Scientist: The target is the molybdopterin synthase sulfur carrier subunit from unclassified Candidatus Bathyarchaeota: MRIKVLYLGLVRNKTGKKEESCEMADGSSLSDLLKRVAETYGGSLKGLFRAEMESRLDPTFIVTVNGVLKDPSKGEAVPLADGDTVALMTLISGG

The starting minibinder is: DREHLEVAARLLVSIFANGEPRSTARDDLEYFGFSARKRDEVLRELTRLFRAGELTPRRAFRVVRRIAAQ

Backbone model:
Amino acid sequence: MRIKVLYLGLVRNKTGKKEESCEMADGSSLSDLLKRVAETYGGSLKGLFRAEMESRLDPTFIVTVNGVLKDPSKGEAVPLADGDTVALMTLISGG
Amino acid sequence: DREHLEVAARLLVSIFANGEPRSTARDDLEYFGFSARKRDEVLRELTRLFRAGELTPRRAFRVVRRIAAQ
């Protein structure tokens, strides 16, 4: 199945992309997608995608699926379907 | 909806605070459904607040909500 991934804010800067298309095995979850994104961009996406994927530890990371906010720590309970759009952003203020 | 506008406001504050290009903020507002005119107006207002040292999530939310309702 094909998933569109949107990168907003600092996530766009860290990936170097506004968006990309990801091919995922049928039956993949949001957690599977987030792991693949973390693997692709290595340490660039520090925080939520490395240590906190199995917990709800960093409220500054925001994920939506088809415009609906999802808790990334519960991403294994979020099934994806062909044509879904997943948006990734962070609210971290460097200030 | 309110929750999405709060997310948008906080994202914009993060972009300004981290010194990211204003074009990033403008593009991201498109995701939240803002027209080109509304995006420009939001950026003008948040830039003014930022330059004055007054840009906070609460103030950004009030700006974003006001302009979204136009």

Colleague: All structures and effects on binding here are computed, so treat them as plausible estimates rather than measurements.

Scientist: How does E3R+L11H+Y31F affect the thermodynamic favourability of binding?

Colleague: It is predicted to go down. In the starting binder, Leu11 rests against target Leu8 and Met89, Tyr31 hydrogen-bonds to target Thr64, and Glu3 grazes target Leu69. The mutant cannot be placed reliably. Polar histidine may suit that greasy patch poorly, but no edit is isolated. The start remains the baseline.

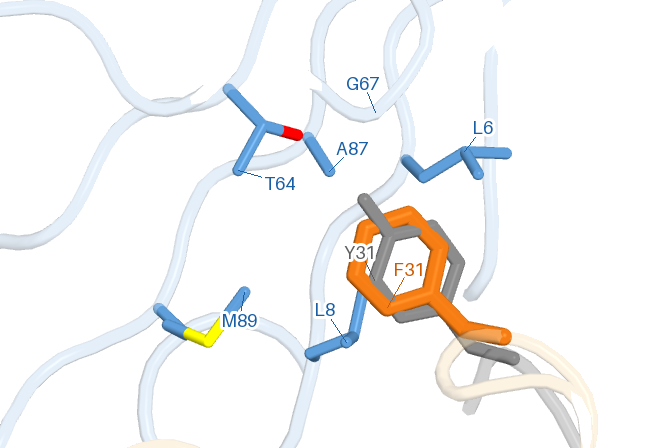
Y31F, with the old side chain gray, the new one orange, and target residues including Leu8 and Thr64 blue. These views use one predicted model apiece and draw its polar contacts as dashes; the description keeps to bonds found in a majority of the models.

Scientist: In which direction does T24Y push binding?

Colleague: Nowhere much, by prediction. In the binder's second helix, Thr24 touches target Gly9, whereas the larger tyrosine lies against target Arg12 and Asn13. That exchange brings no clear benefit, so the baseline stands.

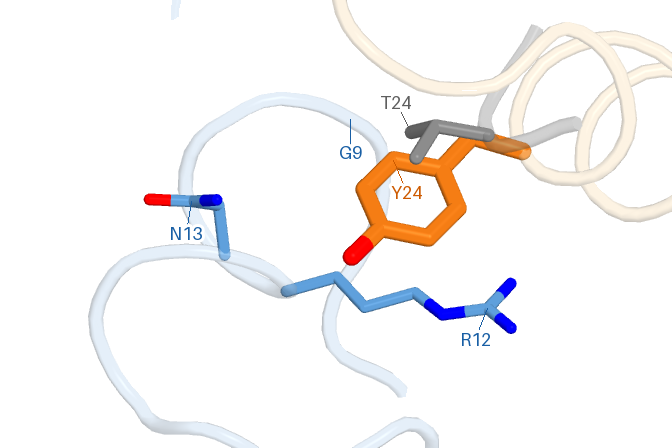
T24Y beside target Gly9, Arg12 and Asn13.

Scientist: Consider F32G. Does it raise, lower or preserve binding?

Colleague: It lowers predicted binding and is dropped. Binder Phe32 only brushes target Leu8 and Met89, yet with glycine the binding arrangement becomes uncertain. Perhaps swapping a bulky ring for a flexible residue loosens the second helix.

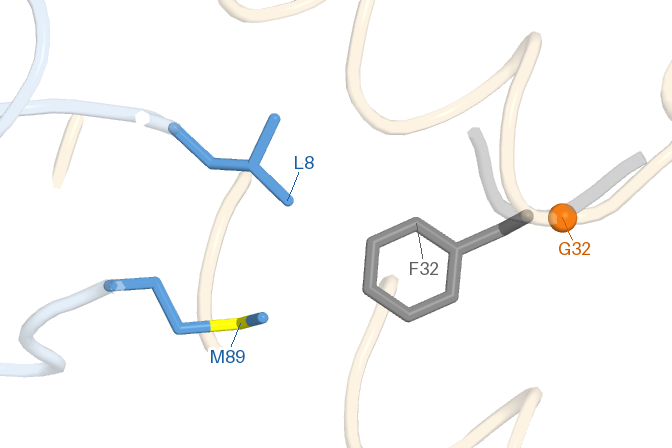
F32G overlaid on the baseline's pose, near target Leu8 and Met89.

Scientist: Does S14L weaken the interaction?

Colleague: No, the modelled interaction is essentially unaffected. Ser14, in the binder's first helix, hydrogen-bonds to the backbone of target Ile92. Leucine instead nestles against target Leu10, Leu91, Ile92 and Ser93, which may offset the lost bond. The baseline keeps serine.

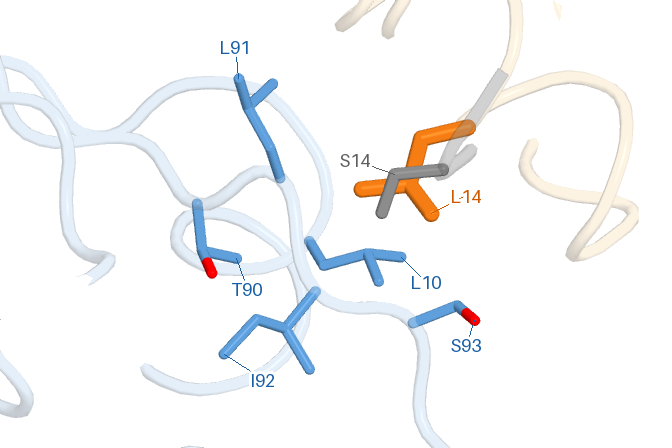
S14L among target Leu10, Leu91, Ile92 and Ser93.

Scientist: Is T24Y+L43V something I'd regret ordering?

Colleague: No, predicted binding improves greatly, and this becomes the baseline. Binder Tyr24 keeps threonine's contact with target Gly9 and adds Arg12 and Asn13. Binder Asp27 gains a salt bridge to target Lys18, and binder Tyr31 a hydrogen bond to the target's Gly67 backbone. Since T24Y alone is neutral, L43V seems to matter, at least alongside it. Neither residue at position 43, in the binder's third helix, steadily touches the target, so its effect may come through internal packing.

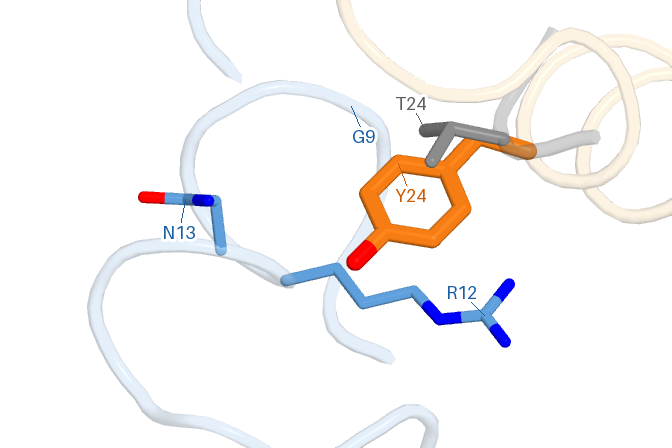
T24Y with target Gly9, Arg12 and Asn13.

Scientist: What does D27P do to the favourability of binding?

Colleague: It falls sharply in the prediction, so aspartate stays. Binder Asp27 forms salt bridges with target Arg12 and Lys18, while the mutant has no dependable placement. Proline removes the charge and probably also distorts the second helix.

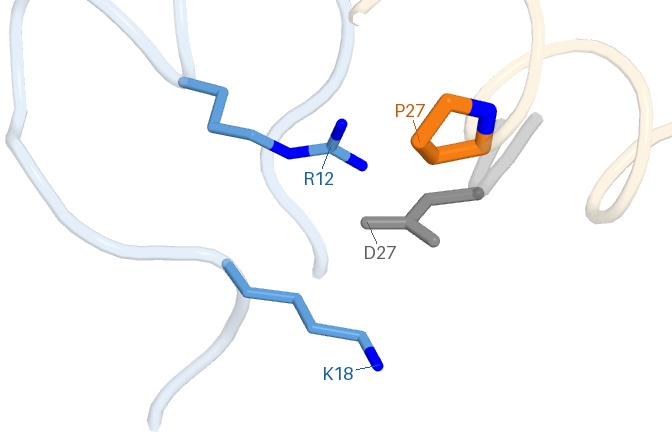
D27P near target Arg12 and Lys18.

Scientist: Which way does R10N+S14A+N18D push binding?

Colleague: Steeply downward, as modelled, and the baseline holds. Binder position 10 still touches target Leu91, but Ala14 loses serine's hydrogen bond to the target's Ile92 backbone. Binder Asn18 bonds to the backbone of target Ile92 and Gly94, whereas aspartate shifts to Ser93 and Gly95. An altered grip on this loop may be responsible, though the edits' shares are unknown.

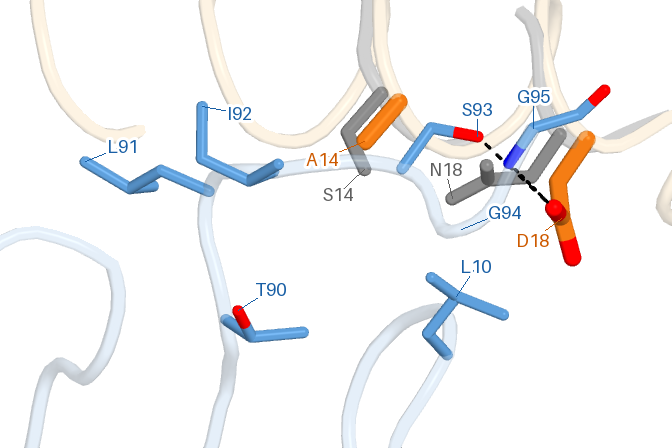
N18D and S14A along the target stretch from Thr90 to Gly95.

Scientist: Take S23N. Is binding raised, lowered or preserved?

Colleague: Preserved, according to the prediction. Serine and asparagine at this second-helix position both merely skim target Arg12, so little seems at stake. The baseline is unchanged.

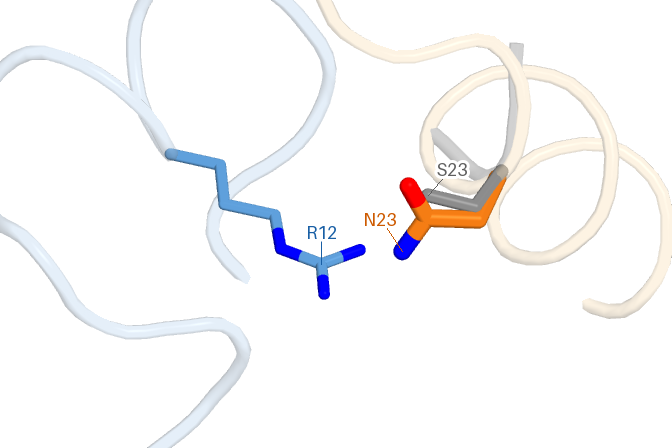
S23N near target Arg12.

Scientist: Does N18S weaken the binder's hold?

Colleague: Yes, it is expected to, so asparagine stays. Serine touches target Leu10 but loses asparagine's bonds to the target backbone at Ile92 and Gly94. Binder Ser14 also loses its bond to Ile92. Serine is probably too short to reach that loop from position 18.

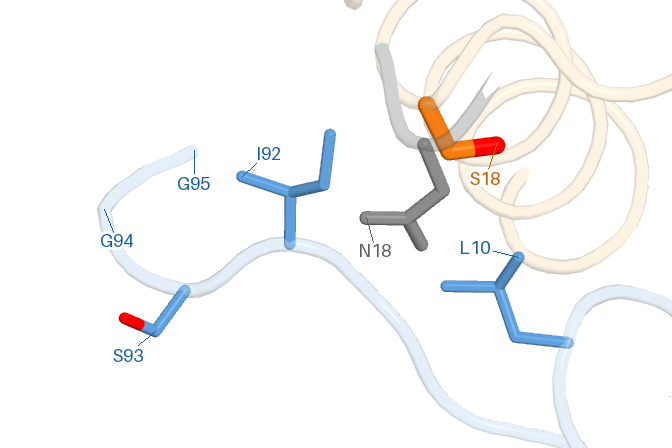
N18S with target Leu10, Ile92, Ser93 and Gly94.

Scientist: Would I regret ordering S23A, binding-wise?

Colleague: Not really; computed binding is about the same. Alanine gives up serine's faint contact with target Arg12, again suggesting that this position contributes little. The edit isn't carried forward.

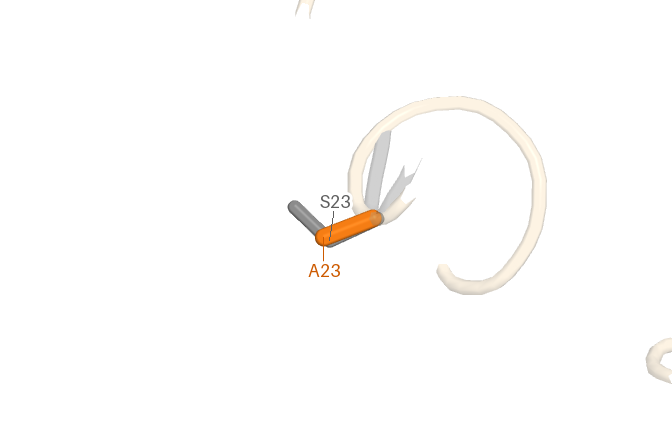
S23A, with no target residue close enough to draw.

Scientist: How does the favourability of binding respond to Y24Q+D28K?

Colleague: It is predicted to drop a long way, so neither edit is kept. Binder Tyr24 lies against target Gly9, Arg12 and Asn13, while binder Asp28 touches target Leu8 and hydrogen-bonds to the Gly9 backbone. The mutant finds no convincing fit. Lysine cannot accept that bond and might repel target Arg12, but losing the ring could also matter.

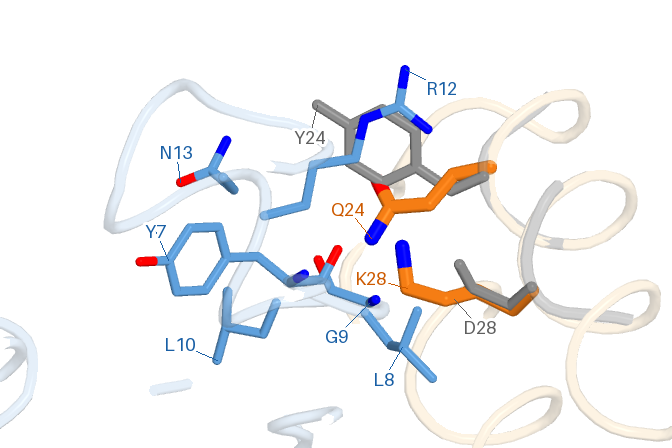
D28K and Y24Q overlaid on the baseline's pose, near target Leu8, Gly9, Arg12 and Asn13.

Scientist: Where does S14M+Y24E+D27W send binding?

Colleague: Downward, by prediction, leaving the baseline in place. Binder Met14 trades a backbone hydrogen bond for broader packing around target Leu10 and Leu91. Binder Glu24 pairs with target Arg12 but gives up tyrosine's other contacts, and Trp27 loses aspartate's salt bridges. Binder Asn18 also loses its bonds to the target backbone. The new contacts apparently fail to compensate.

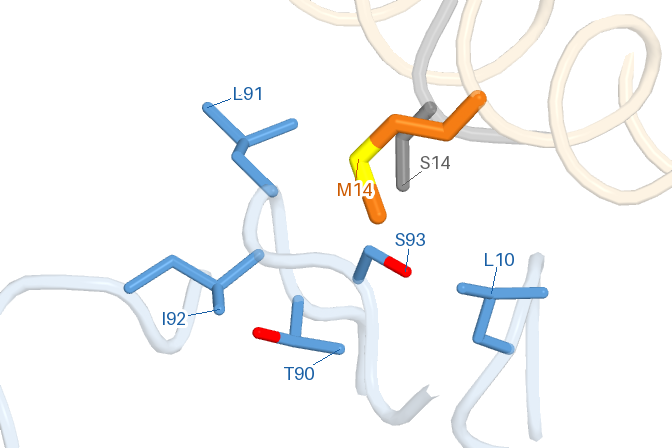
S14M among target Leu10, Thr90, Leu91 and Ile92.

Scientist: Consider V7I+Y31F+R65A. Does it raise, lower or preserve binding?

Colleague: It raises predicted binding and becomes the baseline. Binder Phe31 loses tyrosine's hydrogen bonds to target Thr64 and Gly67, but sits against Leu6, Leu8, Thr64, Ala87 and Met89, a largely nonpolar strand surface that plausibly suits a plain ring. Binder Ile7 touches target Leu69 as valine does, and position 65 has no lasting target contact either way. No single edit earns the credit, and Y31F also appears in the unfavourable first mutant.

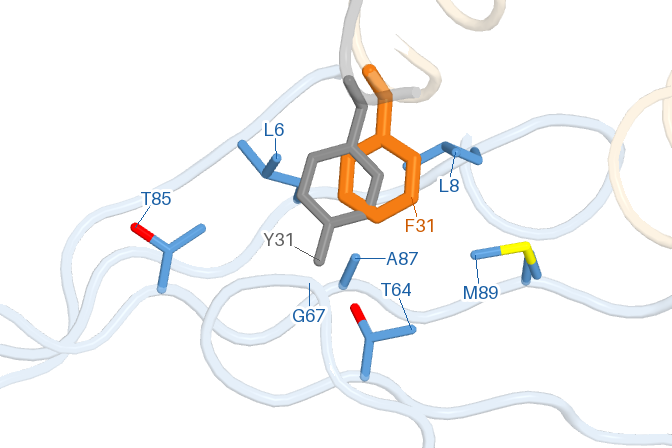
Y31F against target Leu6, Leu8, Thr64, Ala87 and Met89.

Scientist: Does I7V+R10T weaken the interaction?

Colleague: Yes, severely in the prediction, so both are discarded. Binder Ile7 rests on target Leu69, while valine here only grazes target Ile62, Met89 and Leu91. Binder Thr10 retains arginine's contact with Leu91. Valine does reach Leu69 in earlier baselines, so the contacts don't fully explain so large a loss.

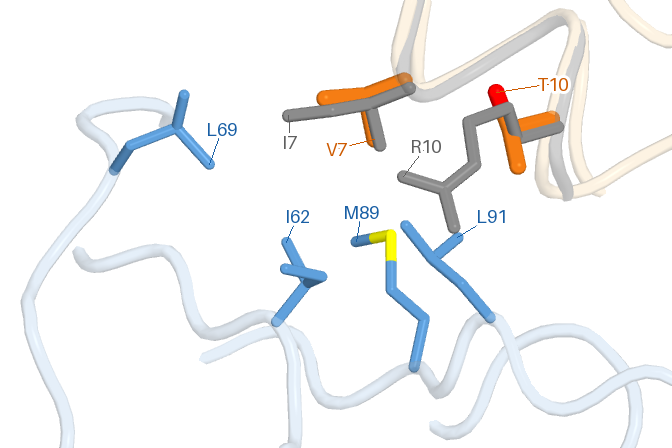
I7V and R10T near target Ile62, Leu69, Met89 and Leu91.

Scientist: Is E20L an order I'd regret?

Colleague: No, it improves modelled binding and joins the baseline. Glu20, in a binder loop, hydrogen-bonds to target Asn13. Leucine forfeits that bond but stays against Asn13 and reaches target Leu10, probably covering more nonpolar surface. Binder Ala17 and Asn18 also gain contacts with target Ser93 and Leu10, respectively.

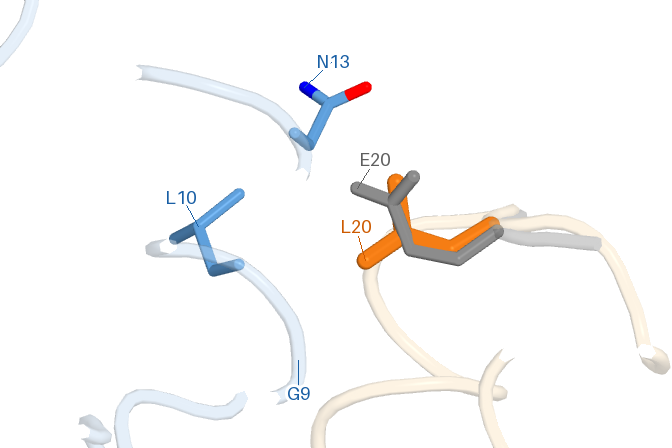
E20L beside target Gly9, Leu10 and Asn13.

Scientist: How is the favourability of binding affected by D28Y+F31Y?

Colleague: It is computed to fall greatly, and the baseline stays. Binder Asp28 bonds to the target's Gly9 backbone and Phe31 covers the target's strands, but the mutant's placement is unresolved. Earlier baselines accommodate Tyr31, so suspicion falls on the bulky ring replacing Asp28, though that edit isn't isolated.

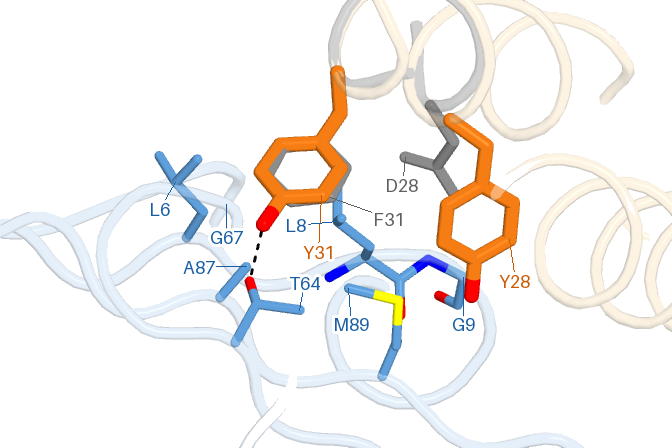
F31Y and D28Y near target Leu6, Leu8, Gly9 and Thr64.

Scientist: Which design comes out best overall?

Colleague: The one carrying V7I+E20L+T24Y+Y31F+L43V+R65A, which has a confidently modelled interface and is predicted to bind far better than the start: DREHLEIAARLLVSIFANGLPRSYARDDLEFFGFSARKRDEVVRELTRLFRAGELTPRRAFRVVARIAAQ

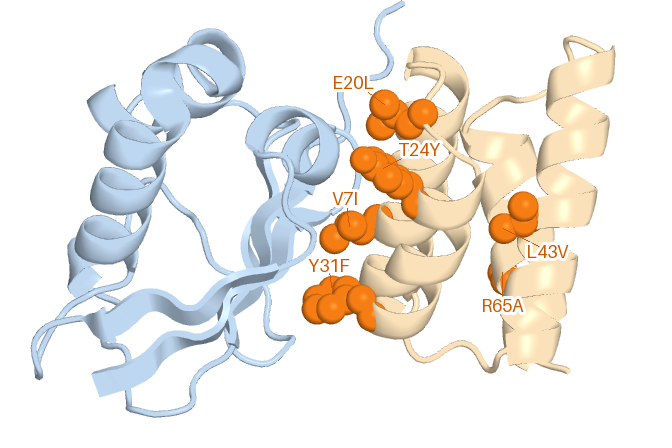
The final complex, with the target pale blue, the binder pale orange, and side chains that differ from the start as orange spheres.

Scientist: So what does this target want from a binder?

Colleague: The predictions favour nonpolar packing framed by well-placed polar groups. For packing, that means binder Ile7 against target Ile62 and Leu69, Leu11 against target Leu8 and Met89, Leu20 against target Leu10, and Phe31 over the target's strands. Binder Tyr24 lies along target Arg12 and Asn13, though its benefit appears only together with Val43.

For polar contacts, they favour binder Ser14 and Asn18 bonding to the target's Ile92 backbone, Asp28 bonding to its Gly9 backbone, and an acidic Asp27 pairing with its Arg12 and Lys18. Binder position 14 also tolerates leucine, and position 23 accepts asparagine or alanine.

They argue against proline at binder position 27, glycine at 32, and shortening Asn18 to serine. Less certainly, since the evidence comes from combined edits, they discourage histidine at 11, lysine or tyrosine at 28, and shrinking the side chains at 7 and 10 together.